Side-chain recognition between a nanobody and an MJ1316 domain

The starting design was a nanobody modeled against the MJ1316 RNA cyclic group end recognition domain-containing protein from unclassified Elusimicrobiota. It lay across the target's strands, loops and a helical segment, using all three complementarity-determining regions (CDRs) and part of its framework. Every structure and binding outcome described here was computed, not measured. Residues are numbered sequentially along each chain, not by an antibody scheme.

Target sequence: MNELRELLNRLIWDPAEKEEKGKYFIAYRDGGTERDIKVDGIVKVDSFGFTTAGGVYIPLHRIRAVRKGAEPVWRKKQ

Starting nanobody: QVQLQESGGGLVQAGGSLRLSCAVSGSFSGLLDMDWYRQAPGKQRELVASLYSDGDTDYADSVKGRFTITRDNAKNTVYLQMNSLKPEDTAVYYCHAPFRRSPGSERARQYWGQGTQVTVSS

Predicted complex (target, then binder):
């Protein structure tokens, strides 16, 4: 989980990632379904979750994968 | 605003059971997603169980088969039934609601209870 939080903070806040963050997607669990969101739609990250521009708070434990395009760069074990 | 209040913690012998309650009050519509977290001394706060608004659930591997999260909609209360308790389950337990706001809002909030202590003696 520390690796995931560090990755998200880099993608959202690091100025070097500004032009690249539109290429990243987060797959997360929403009950019995899986949803996808672009990283550039995230406005805030804290120790337990992230907030989207649409005003939704998503806990980090729901994240299943982070992708660049179609390529996974992080996957949740199990 | 949503307010969460945990109860039901206490001291229990290993192998025993406890049921935690999280009473939900305030302004909200529909069923909330609800999580239980715990924090042992010197450790980071960790997920224990999740209950989604569609009724789906998820559990940490360390508690699968021993803990069950449920909801009573009439009482706006979420429960954590903890069976076969071990000393390793000793922690402060927190309920958590990842709250949603209207589309376009910059203010999204999550809500935490104050926590309830569970102590499992060997």
């Amino acid at each position: 989980m520390n690796e995931l939080r560090e990755l998200l903070n880099r993608l959202i806040w690091d100025p070097a990632e500004k032009e690249e963050k539109g290429k990243y997607f987060i797959a997360y669990r929403d009950g019995g379904t899986e949803r996808d969101i672009k990283v550039d739609g995230i406005v805030k990250v804290d120790s337990f979750g992230f907030t989207t521009a649409g005003g939704v708070y998503i806990p980090l434990h729901r994240i299943r994968a982070v992708r660049k395009g179609a390529e996974p760069v992080w996957r949740k074990k199990q | 605003q949503v307010q969460l209040q945990e109860s039901g913690g206490g001291l229990v012998q290993a192998g025993g059971s406890l049921r935690l309650s999280c009473a939900v009050s305030g302004s909200f519509s529909g069923l909330l997603d609800m999580d239980w977290y715990r924090q042992a001394p010197g450790k980071q706060r960790e997920l224990v169980a999740s209950l989604y608004s569609d009724g789906d659930t998820d559990y940490a591997d360390s508690v699968k088969g021993r803990f069950t999260i449920t909801r009573d909609n009439a009482k706006n209360t979420v429960y954590l039934q903890m069976n076969s308790l071990k000393p390793e389950d000793t922690a402060v337990y927190y309920c958590h609601a990842p709250f949603r706001r209207s589309p376009g809002s910059e203010r999204a909030r999550q809500y935490w209870g104050q926590g309830t202590q569970v102590t499992v003696s060997s």

In CDR1, Asp33 and Asp35 faced the target's helical Arg62 and His61. CDR2 met target residues Arg29 through Gly32, while CDR3 ran along the stretch from Gly55 to Pro59. Framework residues Tyr37, Arg45 and Trp112 gathered around the target's Phe48. Each trial made one substitution in the parent sequence, meaning the best design up to that point, and was judged against it.

The first trial, D58E in CDR2, was predicted to be deleterious. The nanobody's Asp58 had rested against target Arg29 and formed a salt bridge with it. Glutamate kept the charge but gave no reliable model of the complex, suggesting that side-chain length mattered to this pairing.

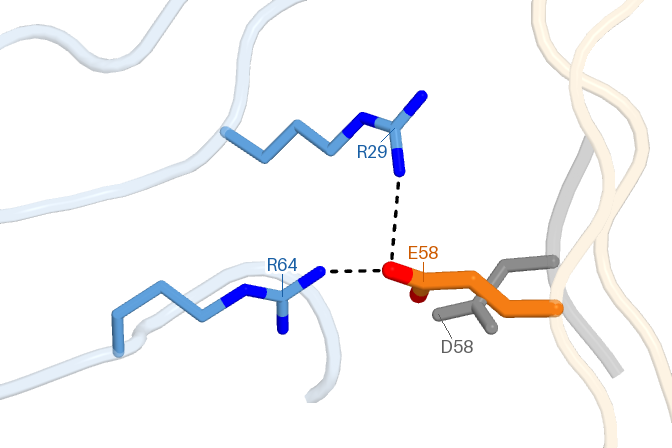
D58E is shown near target Arg29 and Arg64, with the old side chain gray, the new one orange and target residues blue. Each close-up shows one of several predicted models, with close polar atoms joined by dashes; only those that persist from model to model count as bonds in the text.

With P98I in CDR3, predicted affinity was lower. Pro98 had lain against the target's Tyr57 and Pro59, and the isoleucine variant could not be placed with confidence. Isoleucine is also nonpolar, but it lacks the compact ring with which proline restrains a backbone.

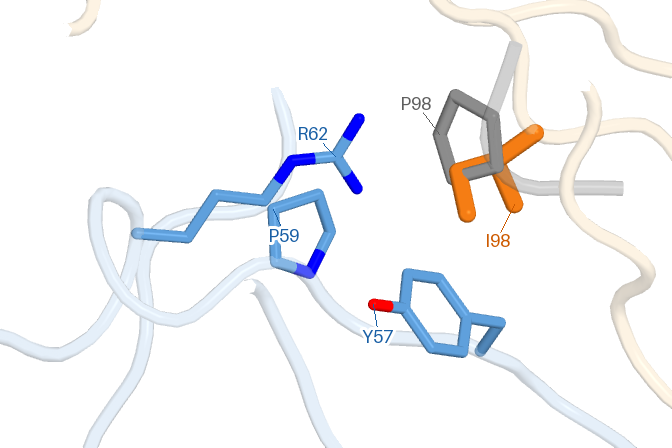
P98I is overlaid on the parent pose beside target Tyr57, Pro59 and Arg62.

E106P, also in CDR3, was inferior by the score. Glu106 had made no lasting contact with the target, so the contacts did not explain the result or the variant's uncertain placement. Proline may have disturbed the shape of the loop.

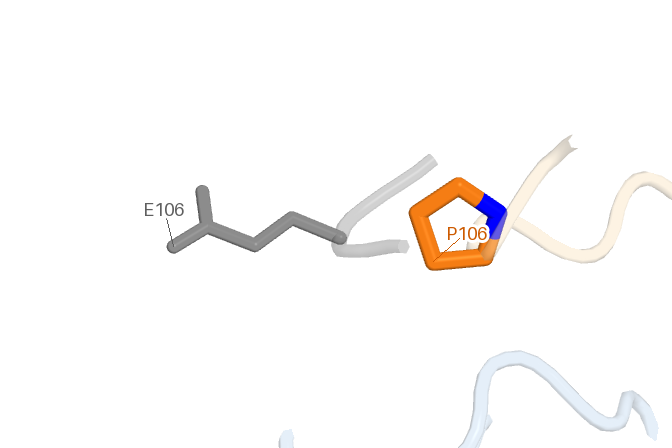
E106P is overlaid on the parent pose, with no target residue near enough to draw.

Predicted binding was weaker after D35P in CDR1. Asp35 had formed a hydrogen bond with target His61, which a proline side chain cannot do. No dependable pose emerged, perhaps through loss of that bond or strain in the backbone.

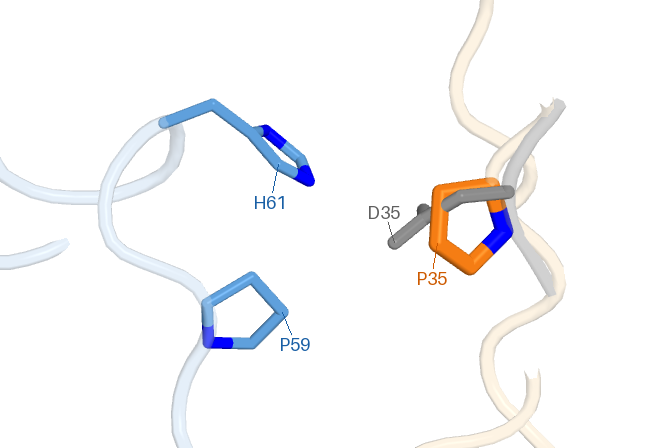
D35P is overlaid on the parent pose near target Pro59 and His61.

The CDR2 substitution S50N was predicted to be deleterious. Ser50 had also been hydrogen-bonded to target His61. Asparagine can make such bonds, but the complex became uncertain, possibly because the larger amide fitted poorly where a hydroxyl had been.

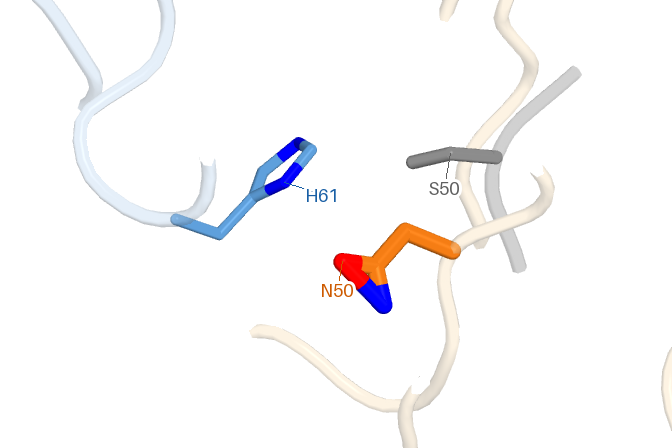
S50N is shown beside target His61.

Q110D in CDR3 lowered predicted affinity. Gln110 had formed hydrogen bonds with target Asp46 and Tyr57 while lying against the tyrosine. The variant had no trustworthy pose, and a plausible cause was the placement of a negative charge near Asp46.

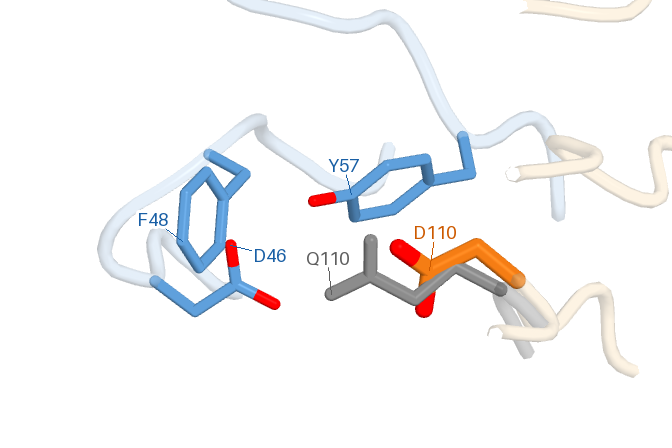
Q110D is overlaid on the parent pose near target Asp46, Phe48 and Tyr57.

For Y52W in CDR2, predicted binding was weaker. Tyr52 had nestled among the target's Arg29, Asp30, Gly31 and Arg62. Tryptophan preserved aromatic character without yielding a well-defined complex, so its broader ring system may have been too large for the space.

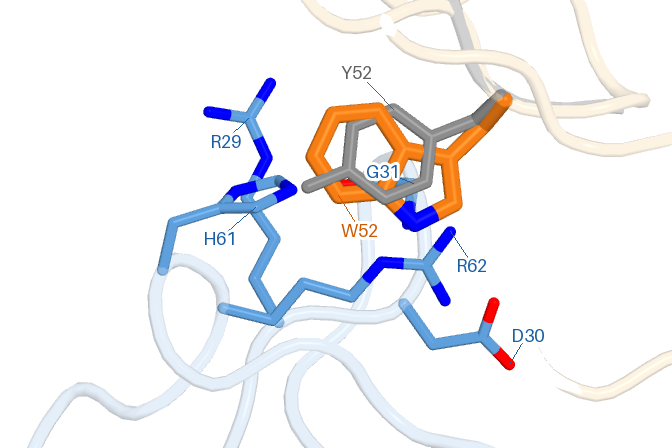
Y52W is overlaid on the parent pose among target Arg29, Asp30, Gly31, His61 and Arg62.

P103V in CDR3 was predicted to be neutral. Pro103 had only grazed target Gly54, and valine made no persistent contact. The position appeared to contribute little, and the proline was retained.

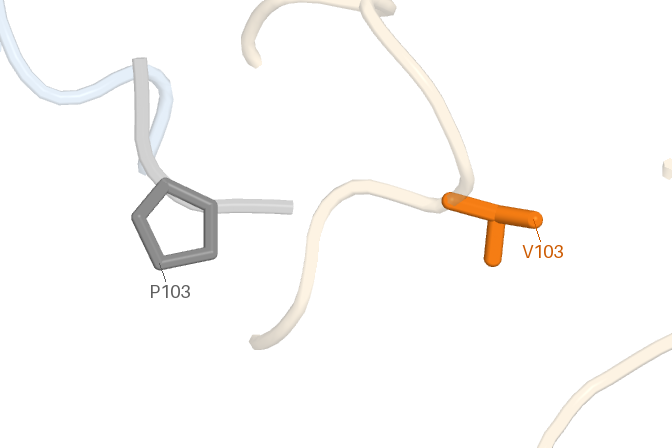
P103V is shown with the old binder overlaid on the new pose and no target residue near enough to draw.

The next trial, D35Y, was inferior by the score. A bulky phenol replaced the small carboxylate that had bonded to target His61, and the nanobody's placement became unreliable. Tyrosine can form hydrogen bonds, but probably could not do so from the same spot.

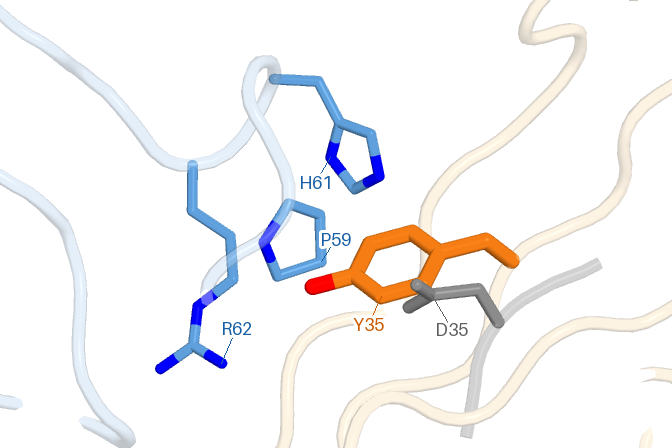
D35Y is shown near target Pro59, His61 and Arg62.

Predicted affinity fell with D58N. Asparagine is close to aspartate in size but cannot form its salt bridge with target Arg29, and no convincing pose was found. Together with D58E, this suggested a need for both negative charge and short reach. The starting design remained the parent sequence.

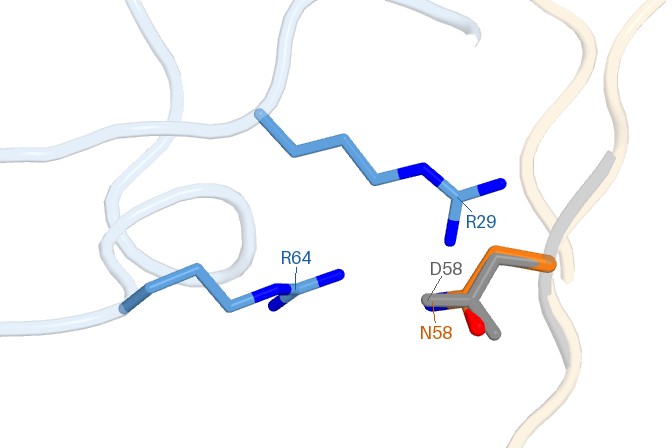
D58N is overlaid on the parent pose near target Arg29 and Arg64.

D33E in CDR1 was predicted to be strongly beneficial. Asp33 had touched target Arg62 and formed a salt bridge with it, but had also sat close to the like-charged target Asp30. Glu33 kept the bridge without that close approach, so the longer side chain probably relieved a repulsion. Elsewhere, the nanobody's Asp35 came to rest against His61, while Ser50 lost its hydrogen bond to that histidine and Gln110 lost its bonds to Asp46 and Tyr57. Those bonds were apparently dispensable in this setting. The variant became the parent sequence.

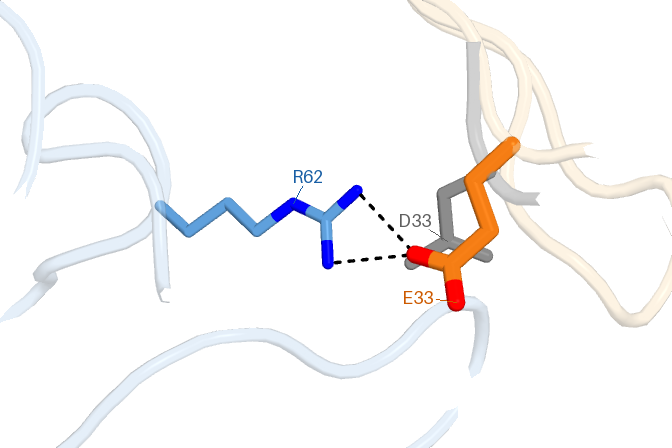
D33E is shown beside target Arg62.

On this background, A108S in CDR3 raised predicted affinity. Ala108 had lain against target Thr51, Gly55, Val56 and Tyr57. Ser108 instead made a main-chain hydrogen bond with Gly55 and a hydrogen bond to the backbone of Tyr57. A small hydroxyl seemed well suited to the available backbone groups of this strand. The nanobody's Gln110 also regained its bonds to Asp46 and Tyr57, although its Tyr52 lost contact with Asp30 and its His96 with Tyr57. The new parent sequence carried both D33E and A108S.

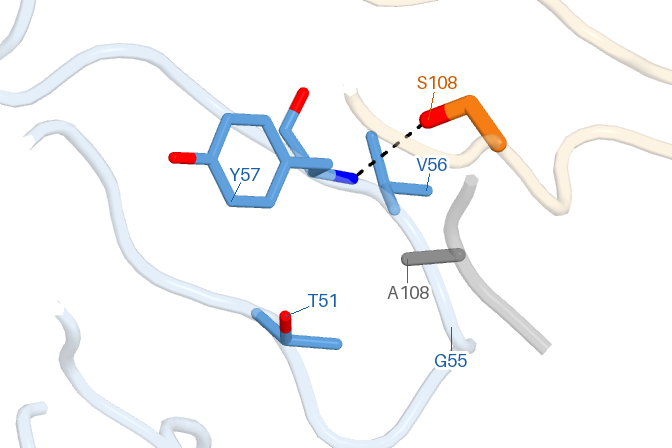
A108S is shown along target Thr51, Gly55, Val56 and Tyr57.

Predicted binding was much weaker with P98L. Leucine still touched target Tyr57 and Pro59, as proline had, but other contacts changed. The nanobody's Glu33 and Tyr52 engaged His61 and its Asp54 formed a salt bridge with Arg29, while Asp35 stopped resting on His61 and both Tyr52 and Asp54 lost their packing against Gly31. The larger residue may have unsettled the wider fit in a way that the new contacts could not offset.

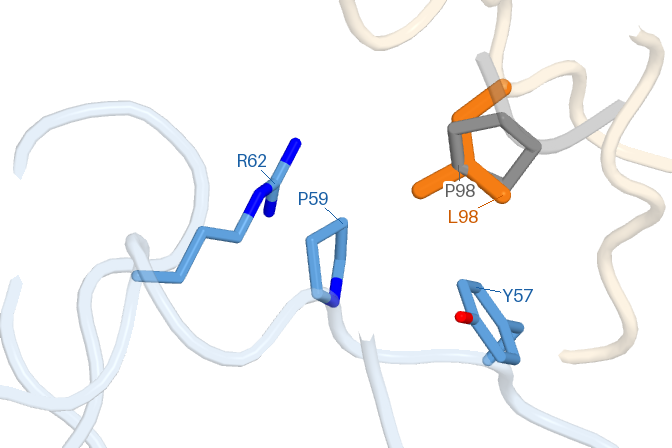
P98L is shown near target Tyr57, Pro59 and Arg62.

Y52K was far inferior by the score. The ring of Tyr52 had lain against target Arg29, Gly31 and Arg62, and the lysine variant had no reliable pose. Lysine removed a flat surface and brought positive charge toward the arginines. With Y52W, this pointed to a preference for a ring of about tyrosine's size.

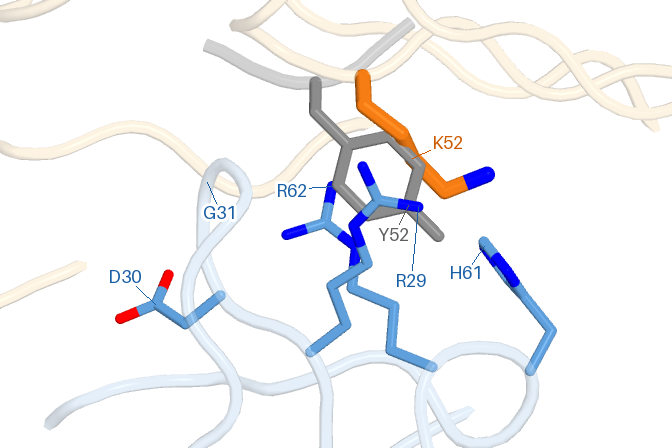
Y52K is shown among target Arg29, Asp30, Gly31, His61 and Arg62.

D58R was predicted to be strongly deleterious. It replaced the salt-bridge partner of target Arg29 with a long side chain of the same charge as that arginine, and the complex could not be modeled confidently. Repulsion and excess length were both likely causes.

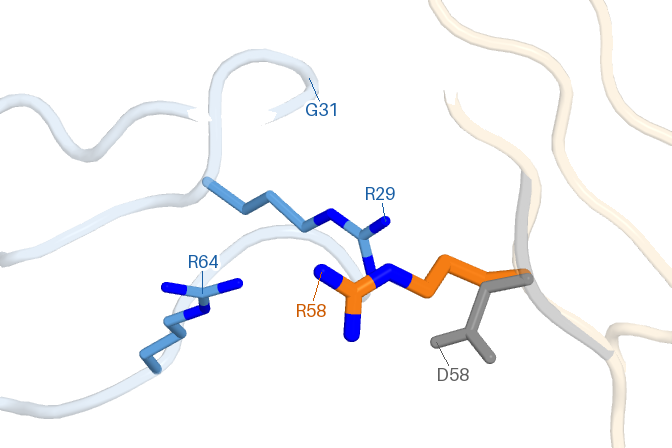
D58R is overlaid on the parent pose near target Arg29, Gly31 and Arg64.

Predicted affinity dropped sharply with P98D. Aspartate gave up the proline's packing on target Tyr57 and Pro59 for a salt bridge with Arg62, and the nanobody shifted. Its Glu33 and Tyr52 formed hydrogen bonds with His61, but Asp35 lost its hold on that residue and Tyr52 left Gly31. The new ion pair apparently could not compensate for the displaced interface.

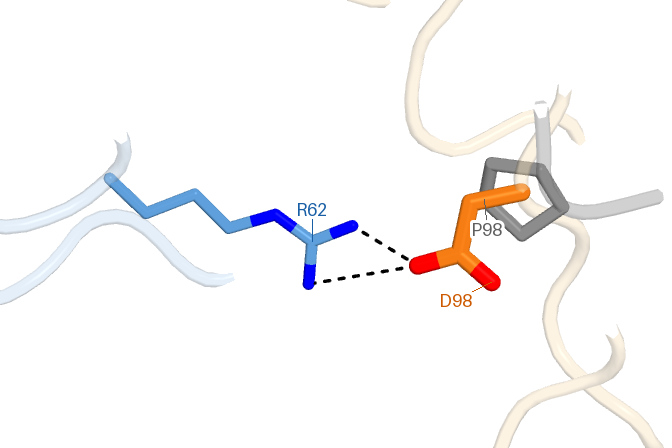
P98D is shown near target Arg62, with the old binder overlaid on the new pose.

With D35I, predicted binding was far weaker. Asp35 had both touched and hydrogen-bonded to target His61, whereas isoleucine could offer only nonpolar surface, and the variant's placement was uncertain. Like the proline and tyrosine results, this suggested that the histidine favored a small polar partner.

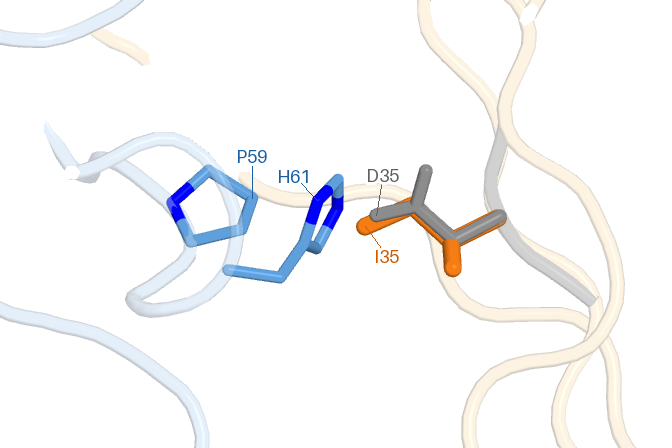
D35I is overlaid on the parent pose near target Pro59 and His61.

P98Y was predicted to be highly deleterious. A large aromatic group replaced the proline that had fitted against target Tyr57 and Pro59, and no credible pose resulted. Since branched, acidic and aromatic replacements had all fared worse, proline's compact shape or backbone restraint was probably what suited this site.

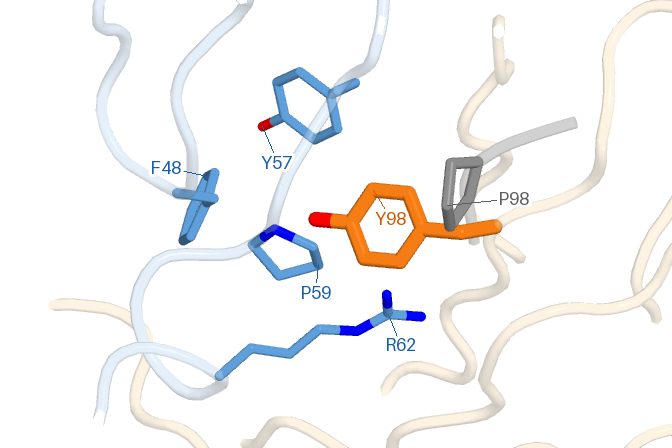
P98Y is shown near target Phe48, Tyr57, Pro59 and Arg62.

Q110S left predicted affinity essentially unchanged. Serine kept contact with target Tyr57 but lacked the glutamine's hydrogen bonds to it and to Asp46. Those bonds therefore seemed to add little, and the earlier penalty for Q110D more likely reflected the added charge. Gln110 was retained.

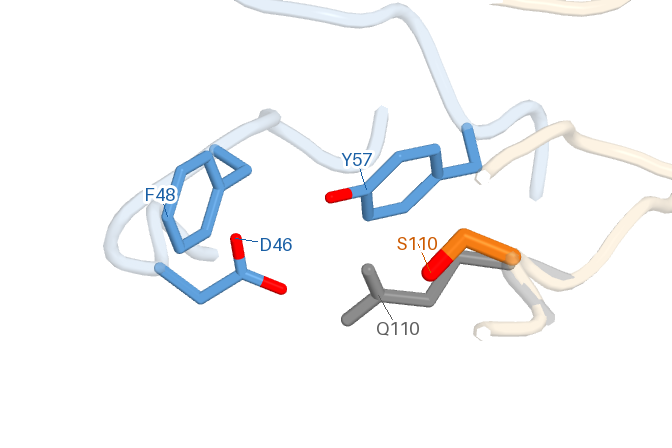
Q110S is shown near target Asp46, Phe48 and Tyr57.

The best design overall carried D33E and A108S. Its predicted binding was much stronger than that of the starting nanobody, and its interface was modeled with confidence.

Final nanobody: QVQLQESGGGLVQAGGSLRLSCAVSGSFSGLLEMDWYRQAPGKQRELVASLYSDGDTDYADSVKGRFTITRDNAKNTVYLQMNSLKPEDTAVYYCHAPFRRSPGSERSRQYWGQGTQVTVSS

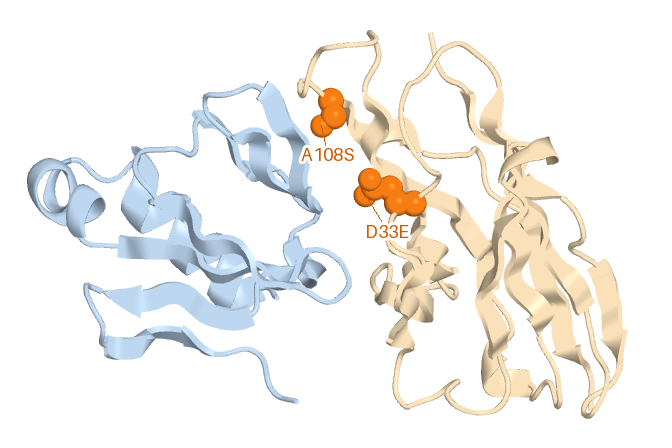
The final complex is shown with the target pale blue, the binder pale orange and the substituted side chains as orange spheres.

For this target, the predictions favored acidic side chains of the appropriate length opposite its arginines. At binder position 33, glutamate paired with Arg62 while avoiding Asp30, whereas at position 58 the shorter aspartate suited Arg29. They also favored aspartate at 35 against His61, tyrosine at 52 among Arg29, Gly31 and Arg62, proline at 98 against Tyr57 and Pro59, and serine at 108 beside the backbone of Gly55 and Tyr57. The binder's Asp54, Asp56 and Thr57 along the Arg29 to Gly32 segment, its Leu47 on His61 and its framework cluster around Phe48 completed the modeled interface, but were never varied.

Binder positions 103 and 110 tolerated valine and serine, respectively. The predictions disfavored positive charge facing the target's arginines, negative charge near its Asp46, greater bulk at binder positions 35, 50, 52 and 98, and proline at 35 or 106. On the whole, they favored small adjustments that preserved the existing fit over new contacts gained at its expense.